Side-chain swaps in a minibinder against an IS200-like transposase domain

The target is a bacterial protein containing an IS200-like transposase domain. The site is made of two helices and nearby loops, with a small nonpolar patch among mostly basic side chains, and the binder is a helical protein of 92 residues.

Target sequence: MKCDPTQNLHRRSIRLSGYDYSRSGAYFITICTHNRFSLFGQITDGEMHLNDSGRMIERCWNEIPVHFPHVELDAFVVMPNHVHGIVAIADSPNPPRKPPITPIQPSGTSKTIGSIVRGFKIGVTTWMRQNTNVHDVWQRNYWERIIRNEPELNRIREYILNNPVNWDSDSLYVVNPQCNR

Starting binder: QLDEDEVINFVKEYIDNEDFAEKIVKLVPDKDDRQIMVEAVQELEEKFIGDLDEIIEVMKKHGITDIKSNLFKGVISTYLGVDMYDKLLKNQ

In silico complex, binder last:
């Protein structure tokens, strides 16, 4: 019987991991490029085609738990001009006390989420400055929203999964999405 | 002036791991240096600084100029994550 890589992904995605995002603080994160430039690739026929910078995004995202050992990664997508992802802070003796009051585009929220996003952004920026002509990669801020329950988590997972197919109607869509850099 | 436990609790807000926060604080054993680390990280967060060159400039303003010092490593590890100094700066 041949090993099916998609079968391994299906087993990992069947919700048997046991992580309770409602107890441990799960966060939906959006990070946009500087001036919404399409730096990470392009979408054709509803599919995202990563360039080398987009592949570096995936690497830096997957390294987050190396730098923050109590962080677990959930759904994630690289779009031409932004990234969406879900991160969860695992059960800790001192979990976040309160969710943010403003769940859409909060600033100055959880210090750990801020550190995660900064480390991710700088890791990508450092690579891009060394390997491309792009100097300014990211918009200054980022968006986060705390995920309060499993139905909300599943809706956000679906949104993330379908982001490439819905690119033309996305609020972050740019008419000329070509990477000019 | 902050004692060791207060500095550990400060770092823990960023790293969210007590063992790693203790490791970072023990990397910076001098009490005056710990105070400097806390103040630098506070300014970085207050100003939403997210560019490595800008981080280094703020650190320089606080007297943190030796890129190889434990104080420098402590600020980077607190603000950007465990082992981020090694990832970004070790071979500079």
């Amino acid at each position: 019987m041949k090993c099916d890589p998609t079968q391994n992904l299906h087993r990992r995605s069947i919700r048997l991991s046991g992580y309770d995002y409602s107890r441990s603080g799960a966060y939906f994160i959006t990070i946009c490029t500087h001036n919404r430039f399409s730096l990470f690739g392009q979408i054709t026929d509803g599919e995202m085609h990563l360039n080398d910078s987009g592949r570096m995004i995936e690497r830096c995202w997957n390294e987050i738990p190396v730098h923050f050992p109590h962080v677990e990664l959930d759904a994630f997508v690289v779009m031409p001009n932004h990234v969406h992802g879900i991160v969860a802070i695992a059960d800790s003796p001192n979990p976040p006390r309160k969710p943010p009051i403003t769940p859409i585009q909060p600033s100055g929220t959880s210090k750990t989420i801020g550190s995660i996003v900064r480390g991710f952004k700088i890791g990508v920026t450092t690579w891009m400055r060394q390997n491309t002509n792009v100097h300014d990669v990211w918009q200054r801020n980022y968006w986060e929203r705390i995920i309060r329950n499993e139905p909300e988590l599943n809706r956000i997972r679906e949104y993330i999964l379908n982001n490439p197919v819905n690119w033309d109607s996305d609020s972050l869509y740019v008419v000329n999405p070509q990477c000019n850099r | 002036q902050l004692d060791e436990d207060e500095v550990i609790n400060f770092v823990k807000e960023y790293i969210d791991n007590e063992d790693f926060a203790e490791k970072i604080v023990k990397l910076v054993p001098d009490k005056d240096d710990r105070q400097i680390m806390v103040e630098a990280v506070q300014e970085l967060e207050e100003k939403f600084i997210g560019d490595l060159d800008e981080i280094i400039e703020v650190m320089k303003k606080h007297g943190i100029t030796d890129i190889k010092s434990n104080l420098f490593k402590g600020v980077i590890s607190t603000y950007l994550g465990v082992d981020m100094y090694d990832k970004l700066l070790k071979n500079q």

One target helix carries E63 and H67 and leads into a loop with P69 and H70. The other runs from K111 through G119 and I122 to R129, and a further loop supplies R140 and N141. All structures and effects on binding described here come from structure prediction, and none was measured in the laboratory. Each candidate is made from the best design so far, called the working design, and is compared with it.

The first candidate, E13D/Y14N, scores far below the starting design. In binder helix 1, both E13 and Y14 rest against target K111 and hydrogen-bond through their backbones to target T112, and E13 also forms a salt bridge with the lysine. The variant cannot be placed on the target with confidence. Shortening both side chains may undermine this anchor, though the pair does not show which swap matters more.

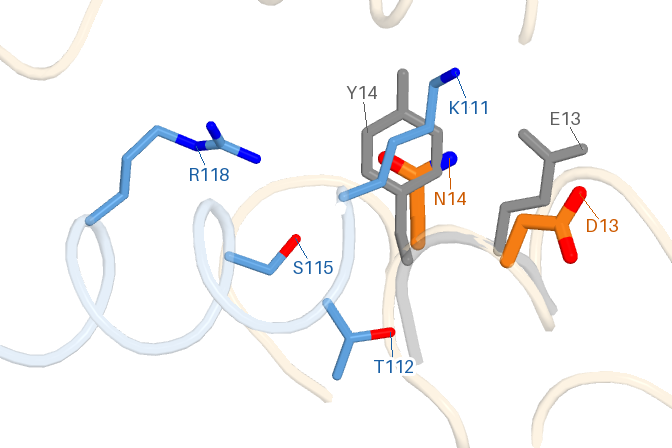
Y14N and E13D, laid onto the earlier design's pose near target K111, T112, S115 and R118, with old side chains gray, new ones orange and target residues blue. Only one of the repeated predictions is pictured each time, with dashes for its possible hydrogen bonds; the text counts only contacts that most of the models share.

E13D/K87M comes out behind in the prediction. The aspartate keeps the backbone hydrogen bonds to target T112 but loses K111. In binder helix 6, methionine gives up the salt bridge from K87 to target E63 and only grazes G123, while the binder's L88 leaves target I122 and T126. Lost charge pairing is a plausible cause, but either swap could be responsible.

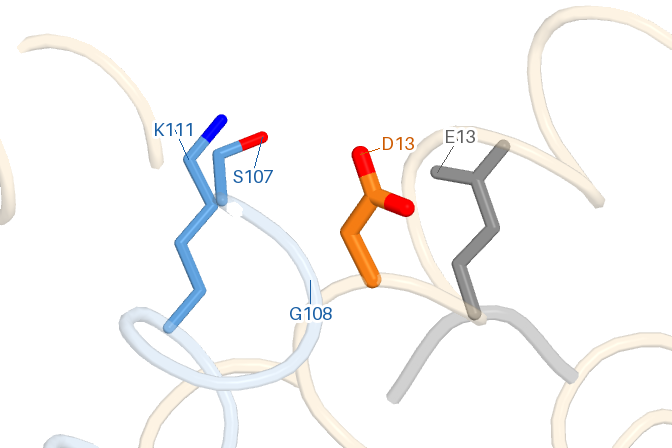
E13D beside target S107, G108 and K111.

With D83G, predicted affinity increases greatly. The position lies in the loop between binder helices 5 and 6, and both residues only brush target H67, so the contacts do not explain the gain. Glycine may let the loop turn more comfortably between the binder's V82 and M84, which both engage H67, or it may help by removing a poorly placed charge. The swap enters the working design.

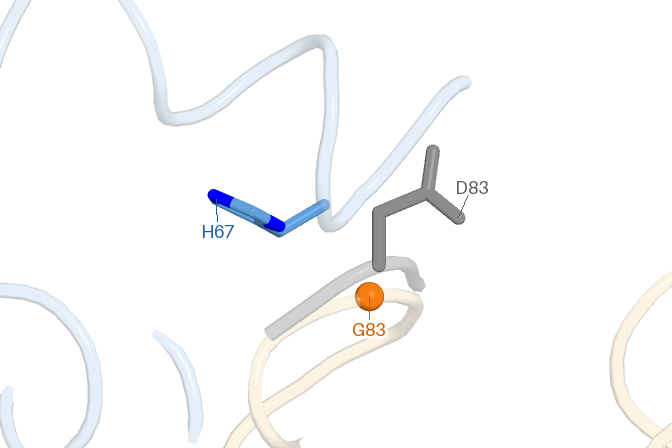
D83G next to target H67.

F48E, in the loop after binder helix 3, is computed to be favorable. Glutamate, like the phenylalanine before it, makes only glancing contact with target R140, and binder Y79 loses a backbone hydrogen bond to target S115. No new contact accounts for the result, although an acid probably suits these basic surroundings better than an aromatic ring. F48E is carried forward with D83G.

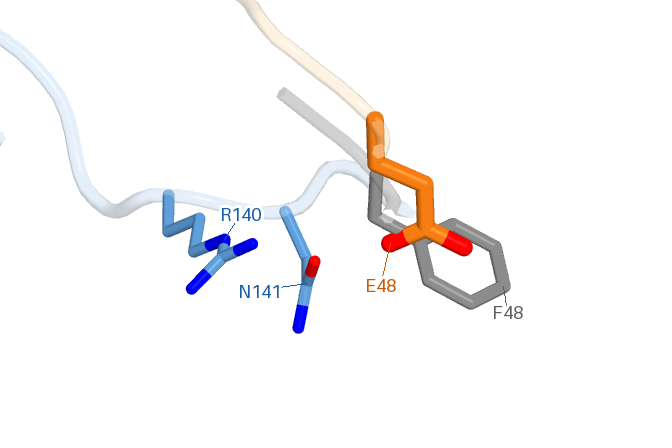
F48E near target R140 and N141.

The double swap D3W/D51W is predicted to be damaging. Each loop aspartate has a salt bridge to lose, D3 with target K98 and D51 with target R129. W3 finds no steady partner, while W51 lies against target W138 and R140. That added packing, even with a new salt bridge from binder E54 to R140, apparently fails to repay the loss of the two acids.

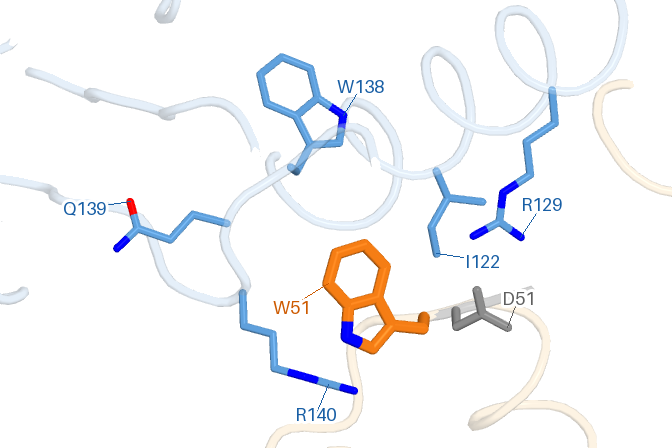
D51W among target I122, R129, W138, Q139 and R140.

Predicted affinity decreases sharply with G81F. This glycine, in the loop after binder helix 5, sits at the edge of contact with target H67 and F68, and the phenylalanine variant has no reliable docked arrangement. There may be no room for a ring here, or the turn may need backbone angles that only glycine adopts easily.

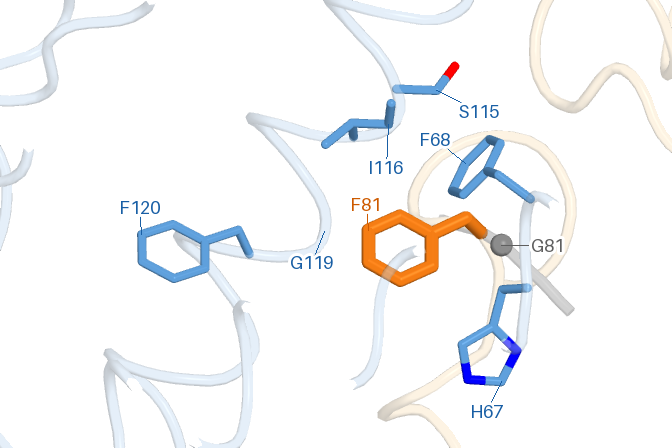
G81F with target H67, F68, S115, I116, G119 and F120.

D5Q/M84Y scores below the working design. In binder helix 1, D5 touches target R97 and K98 and pairs with the arginine's charge, whereas glutamine holds neither. In helix 6, tyrosine meets target H67 and G119 just as methionine does. Elsewhere, binder E13 and E45 lose their packing against target K111. The cost could come from the missing charge, from a bulkier residue nudging the interface, or from both.

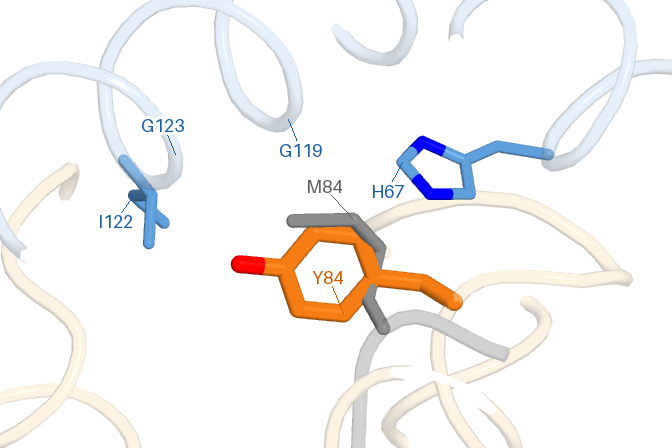
M84Y facing target H67, G119, I122 and G123.

F10I is predicted to be tolerated, with no real change. The phenylalanine in binder helix 1 leans on target I101, and the smaller isoleucine keeps no steady contact, which suggests that this peripheral packing contributes little. The working design keeps F10.

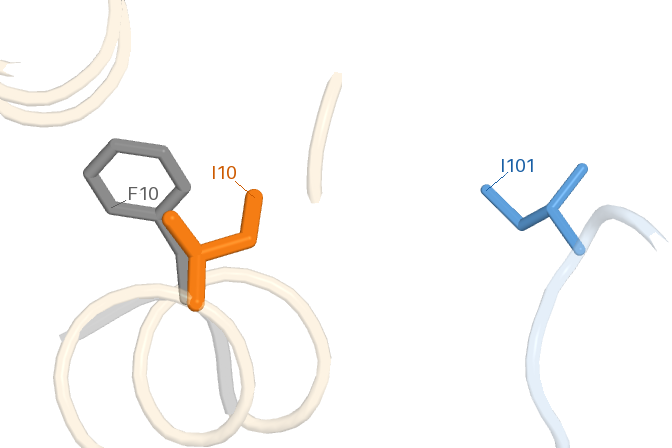
F10I near target I101.

I15Q, at the end of the same helix, comes out level in the prediction. Isoleucine only skims target F68 and T112, and glutamine settles more closely against F68. Meanwhile binder N17 loses its hydrogen bond to target H70, and binder F20 leaves target P69. These changes may cancel or may all be minor, and the swap is not kept.

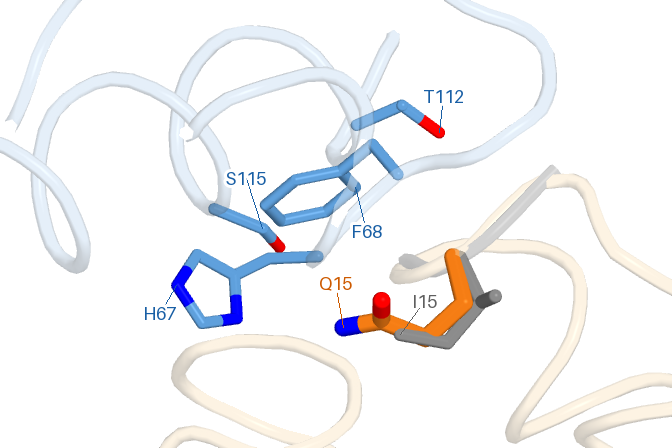
I15Q with target H67, F68, T112 and S115.

M84E is computed to be strongly unfavorable. Methionine, at the start of binder helix 6, lies across target H67 and G119. Glutamate makes no lasting contact, and binder L88 also loses target I122. A glycine such as G119 leaves the helix surface open for a flexible nonpolar side chain to cover, whereas a carboxylate would probably have to shed water there without finding a countercharge.

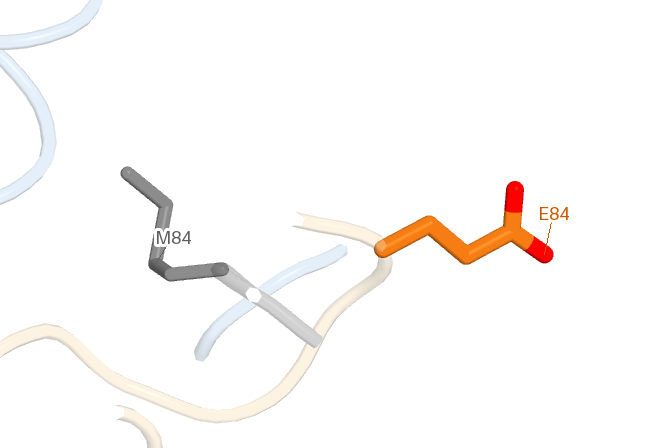
M84E, with the old binder laid onto the new pose and no target residue close enough to be drawn.

N9D/F20K leaves predicted affinity about where it was. In binder helix 1, aspartate preserves the asparagine's hydrogen bonds to the backbone of target R97 and K98 and adds contact with P96 and R97. In helix 2, lysine rests on target P69 as phenylalanine does, presumably using its aliphatic stem. Both seem to do the old jobs, and neither is carried forward.

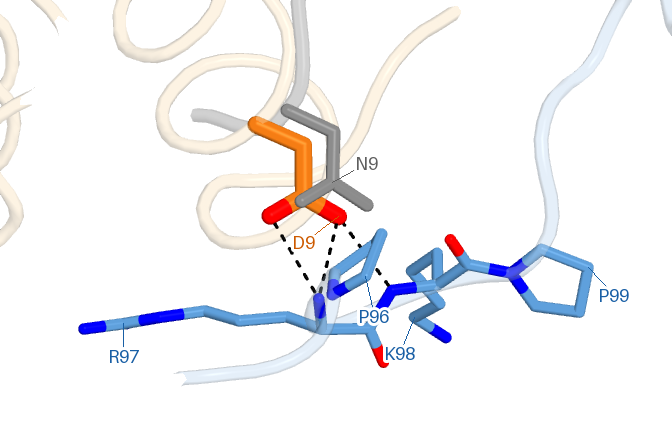
N9D alongside target P96, R97, K98 and P99.

L88Y scores on a par with the working design. From binder helix 6, leucine covers target I122 and T126, while tyrosine shifts to G123 and T126. Other contacts come and go, with binder K47 gaining a backbone hydrogen bond to target R140 and binder L80 losing target G119. There appears to be room for a ring but no net benefit, so leucine stays.

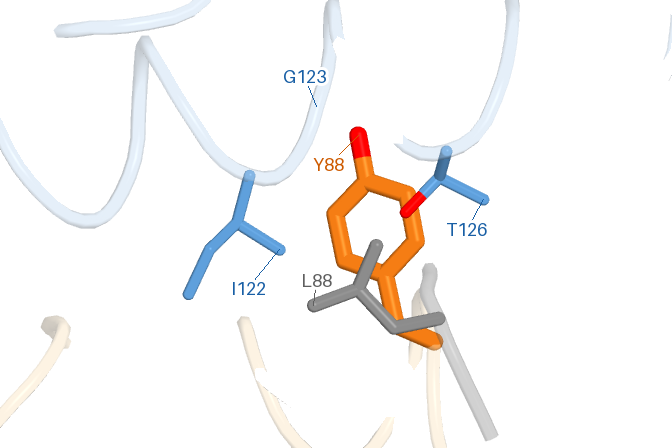
L88Y with target I122, G123 and T126.

The next candidate, F10M, is computed to be neutral and is set aside. Like isoleucine, methionine gives up the contact with target I101. That two different replacements lose it without penalty strengthens the inference that the contact is dispensable.

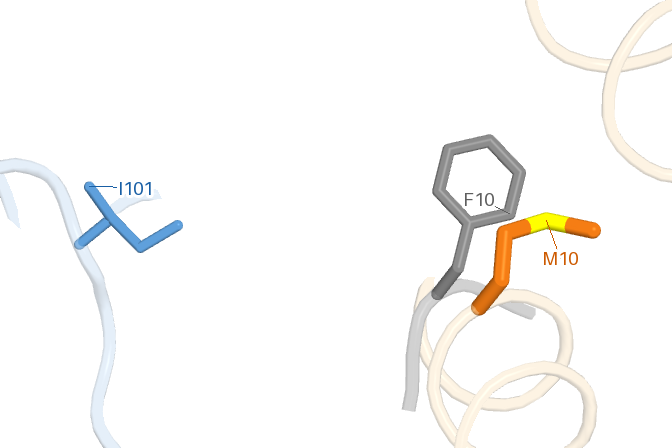
F10M near target I101.

E13D on its own is predicted to be tolerated, without a gain that would earn it a place. In the present working design, glutamate touches target K111 without a salt bridge, and aspartate keeps both that contact and the backbone hydrogen bonds to T112. This points toward Y14N and K87M as the costly swaps in the first two candidates, with the caveat that those were made on the starting design.

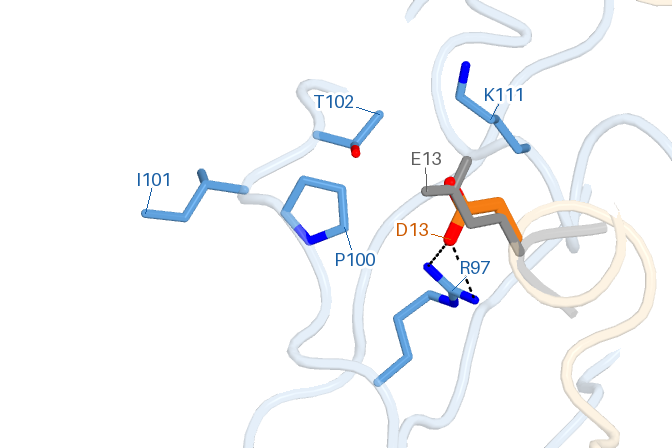
E13D with target R97, P100, I101, T102 and K111.

L52R/G83I comes out far behind in the prediction. L52, in binder helix 4, makes only light contact with target I122 and T126, as G83 does with target H67, and the variant's placement is too uncertain to read new contacts from. Arginine would bring positive charge toward an already basic helix, and a branched isoleucine could strain the loop where glycine helped. Either might be enough.

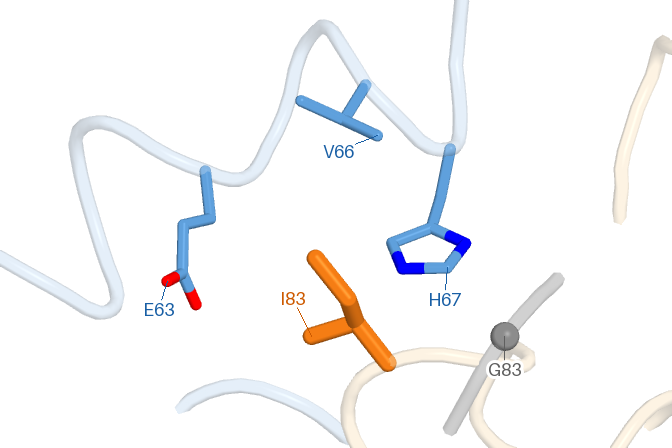
G83I near target E63, V66 and H67.

D16G/G50E, a pair of loop swaps, is predicted to be advantageous. At position 16, the aspartate's packing against target T112 gives way to a backbone hydrogen bond. Where G50 hardly reaches target I122, glutamate lies along K121, forms a salt bridge with it and hydrogen-bonds to the backbone of N141. Binder E48 now pairs with target R140 as well. Better charge matching is an attractive explanation, though neither swap is tested alone. Both join the working design.

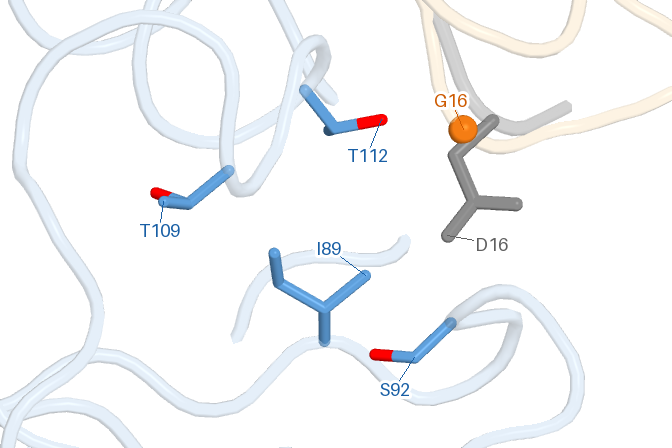
D16G with target I89, S92, T109 and T112.

With N17H, predicted affinity is essentially unchanged. Histidine keeps this loop position's contact with target H70 and adds a hydrogen bond to it. Such a bond may be worth little if it merely replaces one to water, and the asparagine is retained.

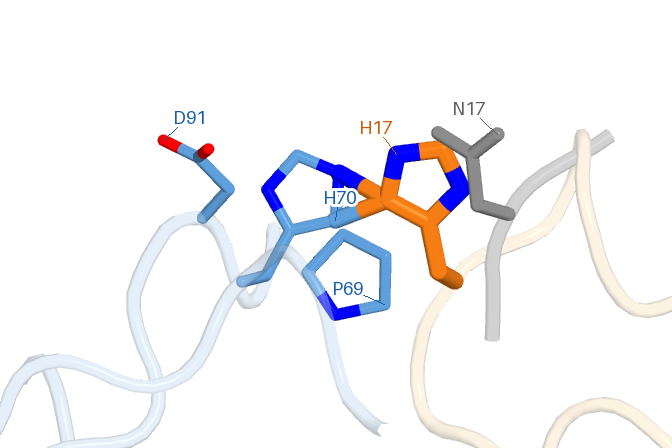
N17H beside target P69, H70 and D91.

V82L scores about the same as the working design and is not adopted. Both loop residues touch target H67 and hydrogen-bond to it through the backbone. Leucine also reaches target P69, while binder G16 loses its bond to target T112. The preserved backbone pairing probably matters more than the exact size of the side chain.

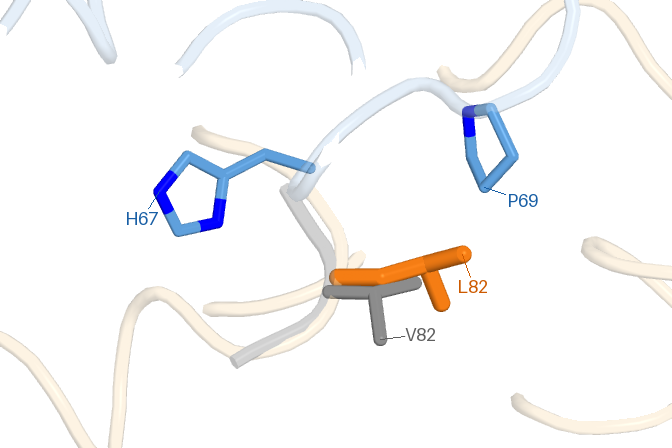
V82L against target H67 and P69.

The best design overall carries D16G/F48E/G50E/D83G. It scores far above the starting design, and its interface is predicted with confidence.

Final binder: QLDEDEVINFVKEYIGNEDFAEKIVKLVPDKDDRQIMVEAVQELEEKEIEDLDEIIEVMKKHGITDIKSNLFKGVISTYLGVGMYDKLLKNQ

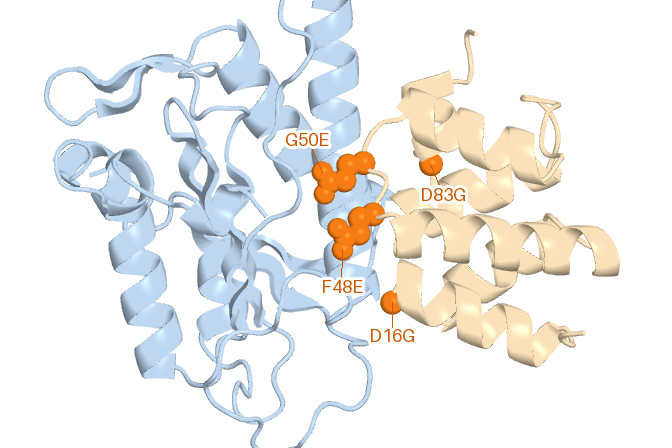
The whole final complex, with the target pale blue, the binder pale orange and the side chains that differ from the start as orange spheres.

The predictions favor a binder that covers target H67, G119, I122 and T126 with nonpolar side chains, supplied here by L80, M84 and L88. Methionine is the best residue tried at 84, while 88 also accepts tyrosine. The binder loop between them does best with glycine at both 81 and 83, and with valine or leucine at 82 pairing its backbone with target H67. A second anchor comes from binder positions 13 to 16 against target K111 and T112, where either acid serves at 13 and tyrosine is probably worth keeping at 14.

Around these anchors, the predictions favor complementary charge: binder E45, E48, E50 and D51 face target K111, R140, K121 and R129 respectively, and binder K87 faces target E63, although most of the evidence for these pairs comes from double swaps. Binder positions 9, 10, 15, 17 and 20 accept the replacements tried, with no predicted gain. The clearest things to avoid are a bulky ring at 81 and an acid at 83 or 84. With less certainty, the predictions also argue against isoleucine at 83, arginine at 52 and trading salt bridges for hydrophobic bulk.